Fitting a nanobody to a DUF3617 protein

An arginine stands on a beta strand of our target, a DUF3617 family protein from Novosphingobium, offering a long side chain to lean on and a positive charge to pair with. Around it lie serines, threonines and a hydrophobic patch that runs toward a short helix.

The target sequence is: MFFPLFLALAAPAAEVVPEDRMRLEGRCTYNQEVLKHRDDTVLAQCDAVALDDRENDTASIAFDLRSWDVTMLRFQGKMTGPDTMTVRQLTLRNGTRDEATGSCRIFRVEGRVSVVSCLATIRGRAYAANIDVSHNQN

The binder, a nanobody, starts as: QVQLVESGGGLVQSGDSLRLSCTASGRTIDDFRMGWYRQAPGKRRELVADIIKSYFIMYADSVKGRFTISRDNTKDTVYLQMNSLKPEDTAVYYCNADDLRTGVNYWGKGTQVTVSS

The predicted pose of the binder on its target:
């Protein structure tokens, strides 16, 4: 039985998945200063974040709780810098989508995403998510 | 138009403290996400800390526990208290303001921090 040794193949390097889509695992965490405001700021639980910045499409940063297969908060808007998204819309856990004002920022350590931090406001109520990204990601 | 002016940089020794200030003119900073970035020679500009409102505060891992960001909206000023400085903190530090209403982003000209061994 002979099988070709094409395994060292010309990997289709030209068929790279767009780098504008990422999914990272971690844990939503909040320091004590932020926790003091949990009565007036909704702090999302999460264990994953999906970053999606397609071409001329609205950019999206979604914070998921994978054990429940649910998106806790989805921030949508426009990238206004390489690691900054201005938020225009927020989708809540129940699927409700509203206009929002806010910002997301991406923190990097030596090029790797280490934290994704978002806050946005709908009619005076604040919604926040901060994920510490796990080190063992791709 | 908003202008940001940083101050408080300088030459210090390892273990020292510095306090950076960034004062905005042209508009109040109430509706801005304020941040500090730094850039060492030959490296990418990196986000060090940011703050939305008076309480939603995030830090880069390399500075957690040593640096503290704060803001005084009555003076339209954001601060970066830098303790236990290390040579690897040597960089130009830039203030950034992101207008939450319009998405317009403003940068200061930067202030040099140099930490010698």
């Amino acid at each position: 039985m002979f099988f070709p040794l094409f395994l060292a193949l010309a990997a289709p390097a030209a068929e790279v998945v767009p780098e504008d889509r990422m999914r990272l695992e971690g844990r939503c965490t909040y320091n004590q200063e932020v926790l003091k405001h949990r009565d007036d700021t909704v702090l999302a639980q999460c264990d994953a974040v999906a970053l999606d910045d397609r071409e001329n499409d609205t950019a999206s940063i979604a914070f998921d709780l994978r054990s429940w297969d649910v998106t806790m908060l989805r921030f949508q808007g426009k990238m206004t810098g390489p690691d900054t998204m201005t938020v225009r819309q927020l989708t809540l856990r129940n699927g409700t989508r509203d206009e929002a004002t806010g910002s997301c920022r991406i923190f990097r350590v030596e090029g790797r995403v280490s934290v994704v931090s978002c806050l946005a406001t709908i009619r005076g109520r604040a919604y926040a998510a901060n994920i510490d990204v796990s080190h063992n990601q791709n | 138009q908003v202008q940001l002016v940083e101050s408080g940089g300088g030459l210090v020794q390892s273990g020292d403290s510095l306090r950076l200030s960034c004062t905005a003119s042209g508009r109040t900073i109430d509706d801005f996400r304020m941040g500090w970035y730094r850039q060492a020679p030959g490296k990418r500009r990196e986000l060090v800390a940011d703050i939305i409102k008076s309480y939603f505060i995030m830090y880069a891992d390399s500075v957690k526990g040593r640096f503290t960001i704060s803001r005084d909206n009555t003076k339209d000023t954001v601060y970066l208290q830098m303790n236990s400085l290390k040579p690897e903190d040597t960089a130009v530090y830039y203030c950034n303001a992101d207008d939450l209403r319009t998405g317009v982003n403003y940068w200061g000209k930067g202030t040099q921090v140099t930490v010698s061994s």

Structures and outcomes alike come from computation here, not from measurement. Residues are numbered sequentially along each chain, not by an antibody scheme.

That arginine is the target's Arg105. All three binding loops of the nanobody reach it, through Arg33 in CDR1, Asp50 in CDR2 and Asn96 in CDR3. CDR2 also extends to the helix, while CDR3 lies by the target's Arg88 and Ser103. Each trial makes one or two replacements in the best design so far.

The first trial is Tyr55→Leu, in CDR2, and the predicted verdict is a large loss. The tyrosine rests against the target's His37 and hydrogen bonds to its Thr41. Leucine has neither ring nor hydroxyl, and the variant cannot be placed reliably on the target. The starting design stays.

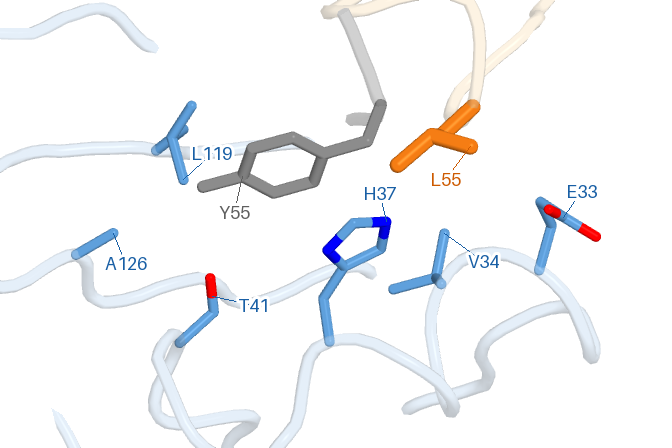
Tyr55→Leu near the target's His37 and Thr41, with the old side chain gray, the new one orange and target residues blue. Here and below, any dashes link polar atoms that lie close in one sampled model; a bond that most other predictions lack is treated as absent in the text.

If Gly35→Met is built into CDR1, the target is expected to find the binder a far looser partner. The glycine only grazes the target's Arg105, and with methionine no dependable complex emerges. A long side chain may crowd the arginine, so glycine is kept.

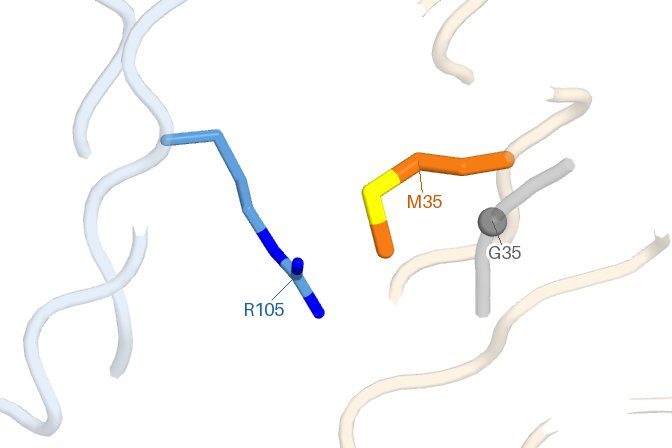
Gly35→Met beside the target's Arg105.

For Arg33→Tyr with Tyr59→Leu, the prediction amounts to a major setback. The binder's Arg33 hydrogen bonds to the target's Ser103 and Ser117, although it also sits against the like charge of Arg105. Tyr59, in CDR2, just brushes the target's Phe107. The variant has no trustworthy binding geometry, and both replacements are dropped with their effects unseparated.

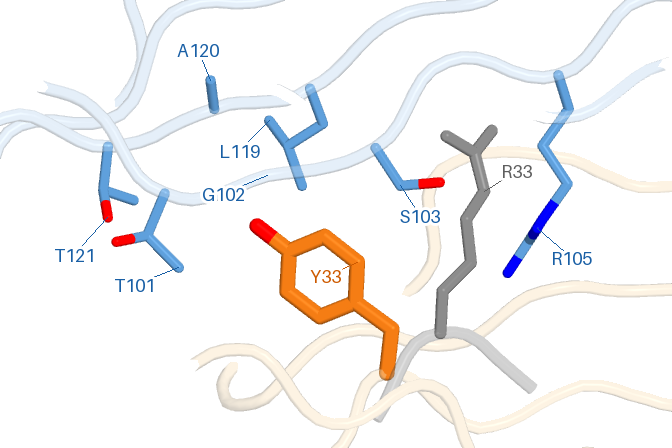
Arg33→Tyr among the target's Ser103, Arg105 and Leu119.

The Asp50→Pro variant is predicted to engage the target far less strongly than the starting design. The aspartate forms a salt bridge with the target's Arg105 and touches its Phe107. Proline removes the charge and constrains the backbone, either of which could explain why the binder's position becomes uncertain. Asp50 stays.

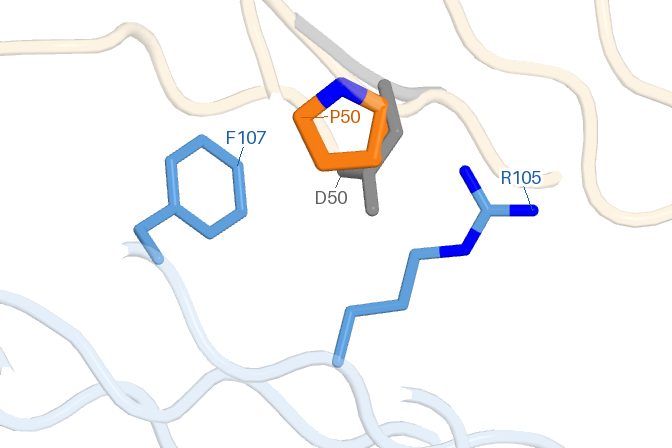
Asp50→Pro, overlaid on the earlier design's pose, with the target's Arg105 and Phe107.

With Phe56→Lys, the modelled association deteriorates sharply. This CDR2 phenylalanine nestles among the target's Val34, Cys118, Leu119 and Ala128, where helix meets sheet. Burying a charge in such nonpolar surroundings is probably costly, and no convincing complex forms. The ring is retained.

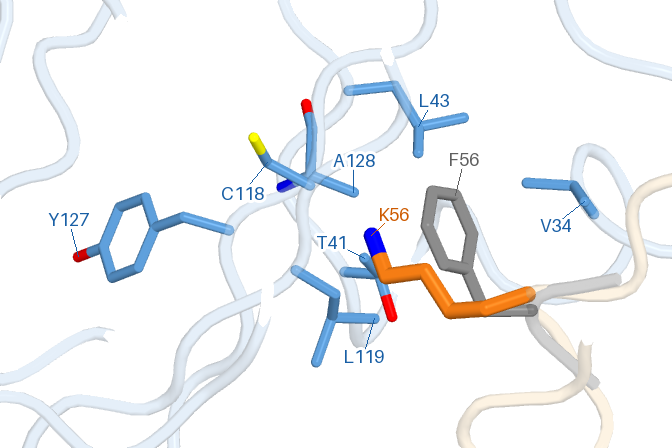
Phe56→Lys, overlaid on the earlier pose, with the target's Val34, Cys118, Leu119 and Ala128.

Should Arg33→Val and Gly103→Asn be adopted, the target is predicted to be held much more weakly. Valine cannot make the arginine's side-chain hydrogen bonds. The binder's Gly103, in CDR3, skims the target's Thr80, Thr86 and Arg88, and may give its loop useful flexibility. Without a reliable structure the cause stays open, and the pair is discarded.

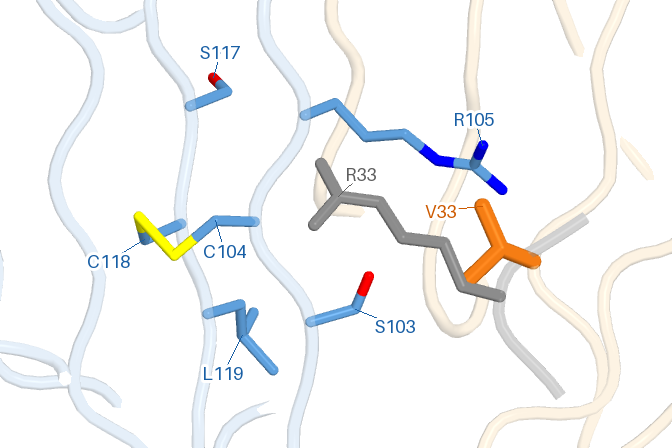
Arg33→Val near the target's Ser103, Arg105 and Ser117.

Next come Arg33→Leu and Asn96→Ala, and the computed verdict is a heavy loss. The binder's Asn96 hydrogen bonds to the target's Arg105, so two polar neighbors of that charge turn nonpolar at once. This may leave it short of partners, though the model is too uncertain to show it. The starting design stands.

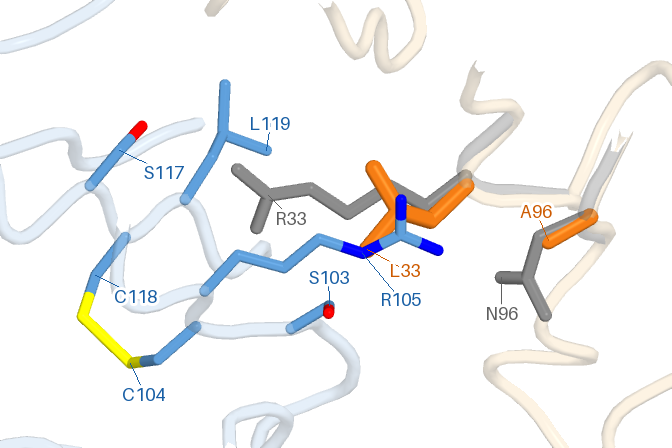
Arg33→Leu and Asn96→Ala, overlaid on the earlier pose, with the target's Ser103, Arg105 and Ser117.

If Arg33→Ser and Asp98→Leu go in together, the target is predicted to gain a tighter partner. Ser33 gives up the arginine's bonds to the target's serines, but it ends the charge repulsion and hydrogen bonds to the target's Arg105 through both backbone and side chain. In CDR3, Leu98 trades a hydrogen bond to the target's Ser103 for glancing contacts. Elsewhere, the binder's Tyr55, Phe56 and Leu100 pick up the target's Leu119, Ser117 and Arg88, respectively.

Tyrosine, valine and leucine also removed the charge at position 33, so being small and polar may be what counts. Each came with a different second replacement, however, and serine cannot take sole credit. Both changes are carried forward.

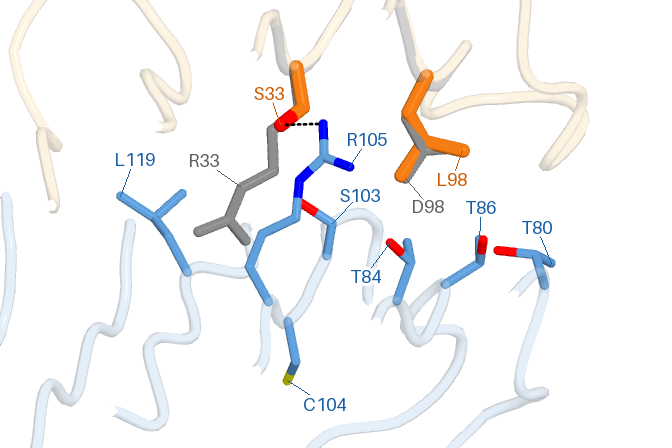
Arg33→Ser and Asp98→Leu with the target's Thr84, Thr86, Ser103 and Arg105.

The computed summary for Tyr55→Arg with Phe56→Glu is a severe setback. The two rings cover a largely hydrophobic surface that includes the target's Val34, Leu119 and Ala128. Charged side chains presumably suit it poorly, and the binder finds no credible placement. Neither is kept.

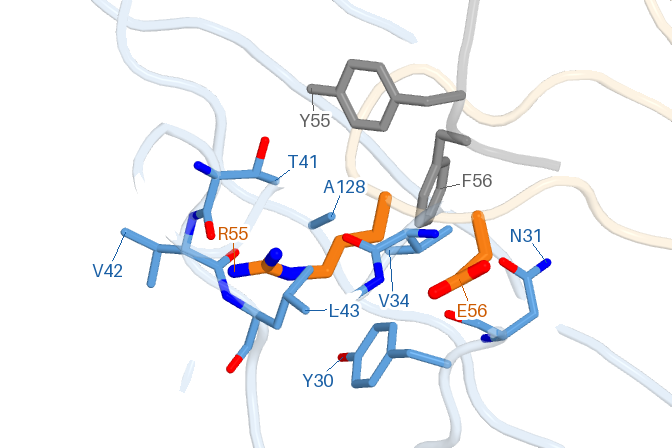
Tyr55→Arg and Phe56→Glu, overlaid on the earlier pose, with the target's Val34, Thr41 and Ala128.

The variant carrying Tyr55→His and Thr102→Asn is expected to engage the target much less strongly than the best design so far. Histidine preserves the contact with the target's His37 and the hydrogen bond to its Thr41, but no longer reaches its Leu119. Binder position 102, in CDR3, hardly meets the target's Arg88 before or after. The smaller ring is a plausible cause, though not an isolated one, and both replacements are set aside.

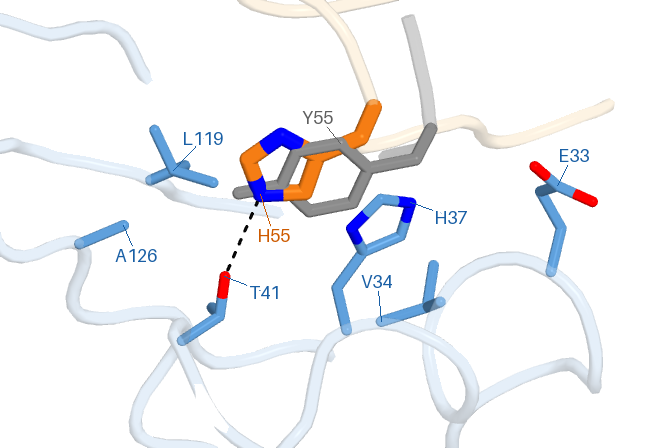
Tyr55→His near the target's His37, Thr41 and Leu119.

With Tyr55→Trp, the predicted association improves. Tryptophan gives up the hydrogen bond to the target's Thr41 and the contact with its Leu119, but spreads across Glu33, Val34 and His37 on the target's helix while still touching Thr41. Broad coverage seems to be worth more here than the hydrogen bond. Trp55 joins the best design so far.

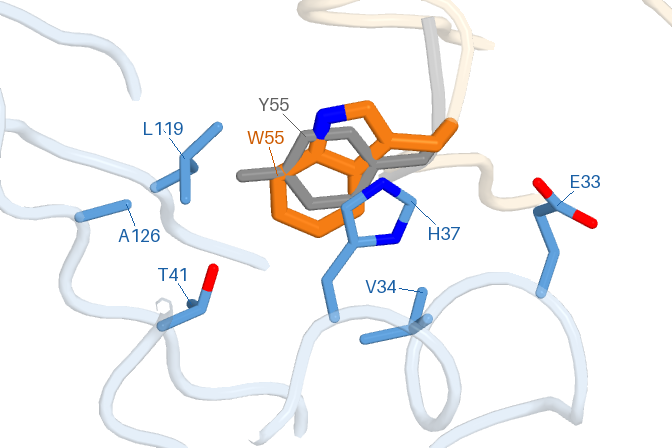
Tyr55→Trp with the target's Glu33, Val34, His37 and Thr41.

Should Leu98→Tyr be adopted, the modelled hold on the target becomes far weaker. Leucine now rests on the target's Thr86, whereas tyrosine hydrogen bonds to Thr80 and Thr86 and presses against Thr84 and Ser103. These richer contacts do not explain the result, although the binder's Asp61 also comes near the like-charged Asp132 of the target. Leucine stays.

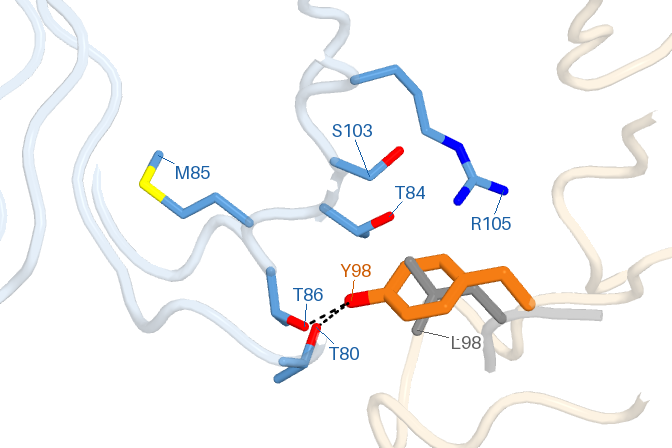
Leu98→Tyr among the target's Thr80, Thr84, Thr86 and Ser103.

For Arg101→Leu, in CDR3, the predicted verdict is neutral. Either residue hydrogen bonds to the target's Arg88 through its own backbone, which probably explains why the side chain matters so little. The design keeps Arg101.

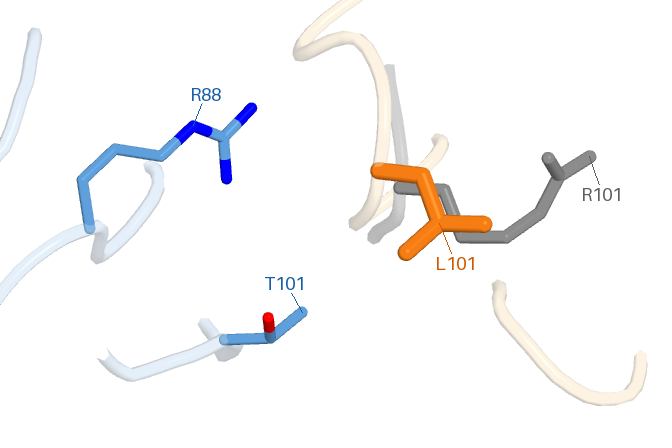
Arg101→Leu beside the target's Arg88 and Thr101.

If Met58→Thr is introduced into CDR2, the target is expected to find the binder a tighter partner. Both residues lie against the target's Phe107 and Ser117, but threonine adds a hydrogen bond to that serine, a likely source of the gain. The binder's Leu100 also settles against the target's Ser103. Thr58 is carried forward.

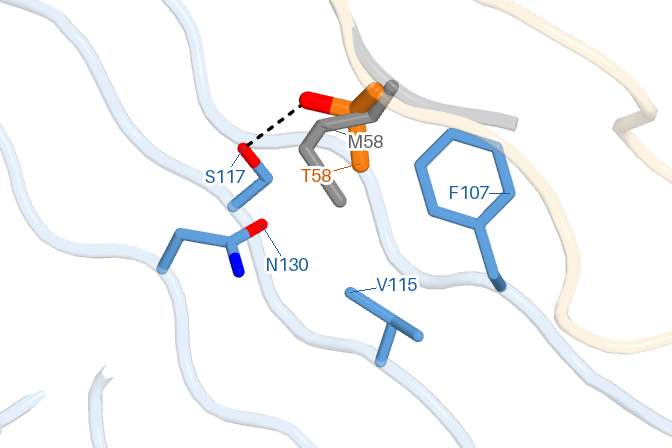
Met58→Thr with the target's Phe107 and Ser117.

Trp55→Ile comes out as a large predicted setback. Isoleucine touches the target's His37 and Leu119 but lets go of its Val34 and Thr41, and the binder's Lys53 loses contact with Leu119. Hydrophobicity alone apparently cannot stand in for a wide ring, so tryptophan remains.

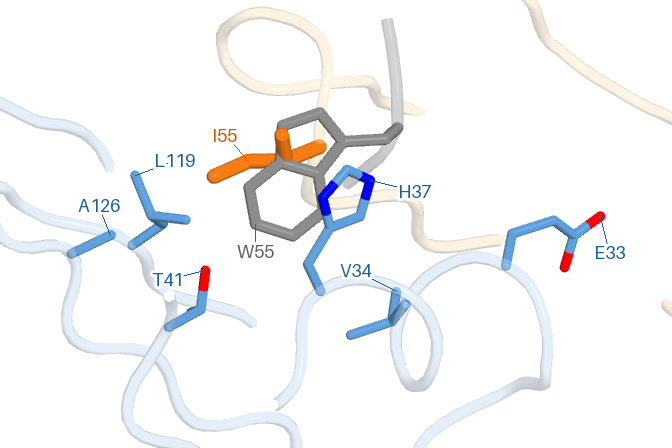
Trp55→Ile near the target's Val34, His37, Thr41 and Leu119.

The variant with Leu98→Phe and Leu100→Arg is computed to engage the target far less strongly than the best design so far. Phenylalanine extends leucine's contact with the target's Thr84 to Thr86 and Ser103. Arg100 still lies on the target's Gly102 and Ser103 but loses the backbone bond to its Arg88, and the binder's Ser33 loses its bonds to Arg105. Those losses may outweigh the added packing. Either replacement could be responsible, and neither is kept.

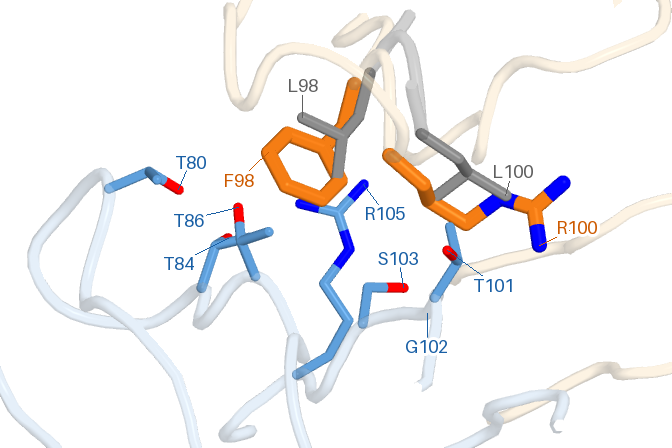
Leu98→Phe and Leu100→Arg with the target's Thr84, Thr86, Gly102 and Ser103.

With Trp55→Val, the modelled association falls off steeply. Where tryptophan spans the target's Val34, His37 and Thr41, valine reaches only His37. It seems too short for this surface and is dropped.

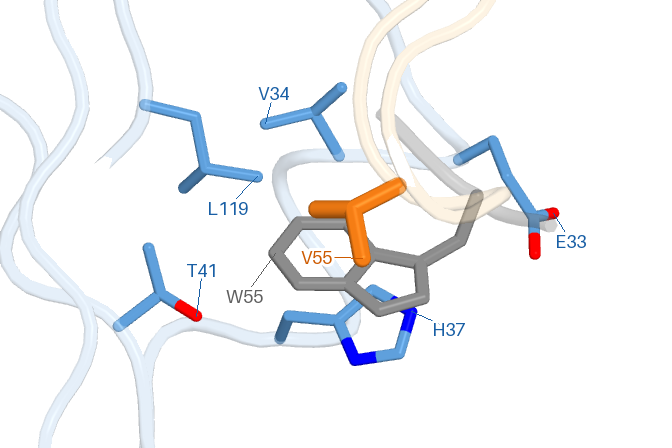
Trp55→Val near the target's Val34, His37 and Thr41.

Should Trp55→Asn be adopted, the target is expected to be held much more weakly. The binder can no longer be positioned with confidence, probably because a small amide cannot reproduce the ring's packing on the helix. Trp55 stays.

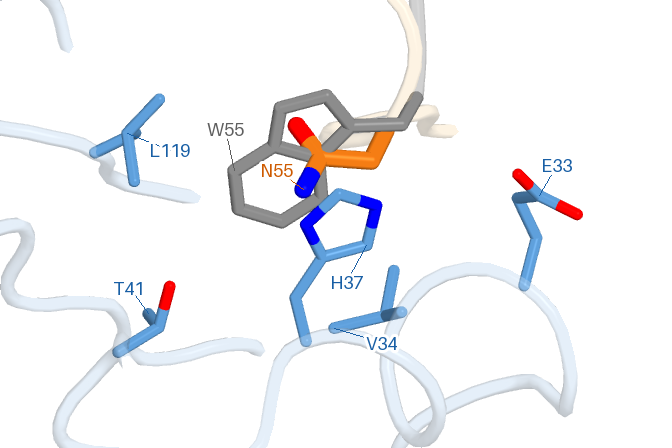
Trp55→Asn, overlaid on the earlier pose, with the target's Val34, His37 and Thr41.

The best design overall combines Arg33→Ser, Tyr55→Trp, Met58→Thr and Asp98→Leu. It is predicted to be a far better binder than the start, with a confidently modelled interface.

Its sequence is: QVQLVESGGGLVQSGDSLRLSCTASGRTIDDFSMGWYRQAPGKRRELVADIIKSWFITYADSVKGRFTISRDNTKDTVYLQMNSLKPEDTAVYYCNALDLRTGVNYWGKGTQVTVSS

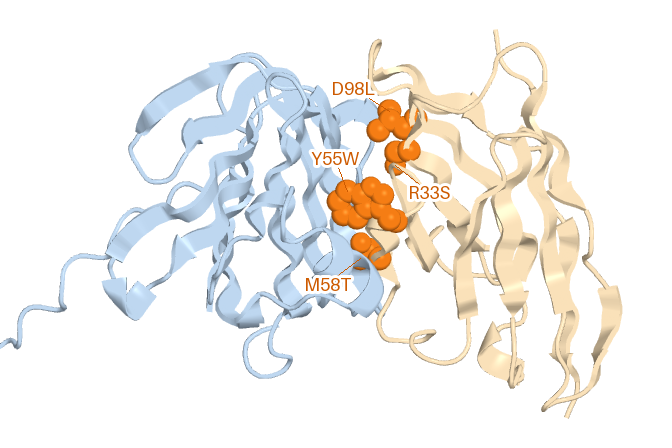
The final complex, with the target pale blue, the binder pale orange and the side chains that differ from the start as orange spheres.

The predictions favor a binder that surrounds the target's Arg105 with polar partners: Asp50 for the salt bridge, and Ser33, Asn96 and the framework's Tyr37 for hydrogen bonds, with Gly35 apparently leaving room. Toward the helix they favor large aromatic side chains, tryptophan at binder position 55 and phenylalanine at 56, with threonine at 58 to bond to the target's Ser117. In CDR3 they favor leucine at 98, which arrived together with Ser33, and backbone bonds from positions 100 and 101 to the target's Arg88.

They argue against smaller or charged residues at binder position 55, a charge at 56, methionine at 35, proline at 50 and tyrosine at 98. Tyrosine, valine or leucine at 33, phenylalanine at 98 and arginine at 100 also look unpromising, though each appears only alongside another replacement.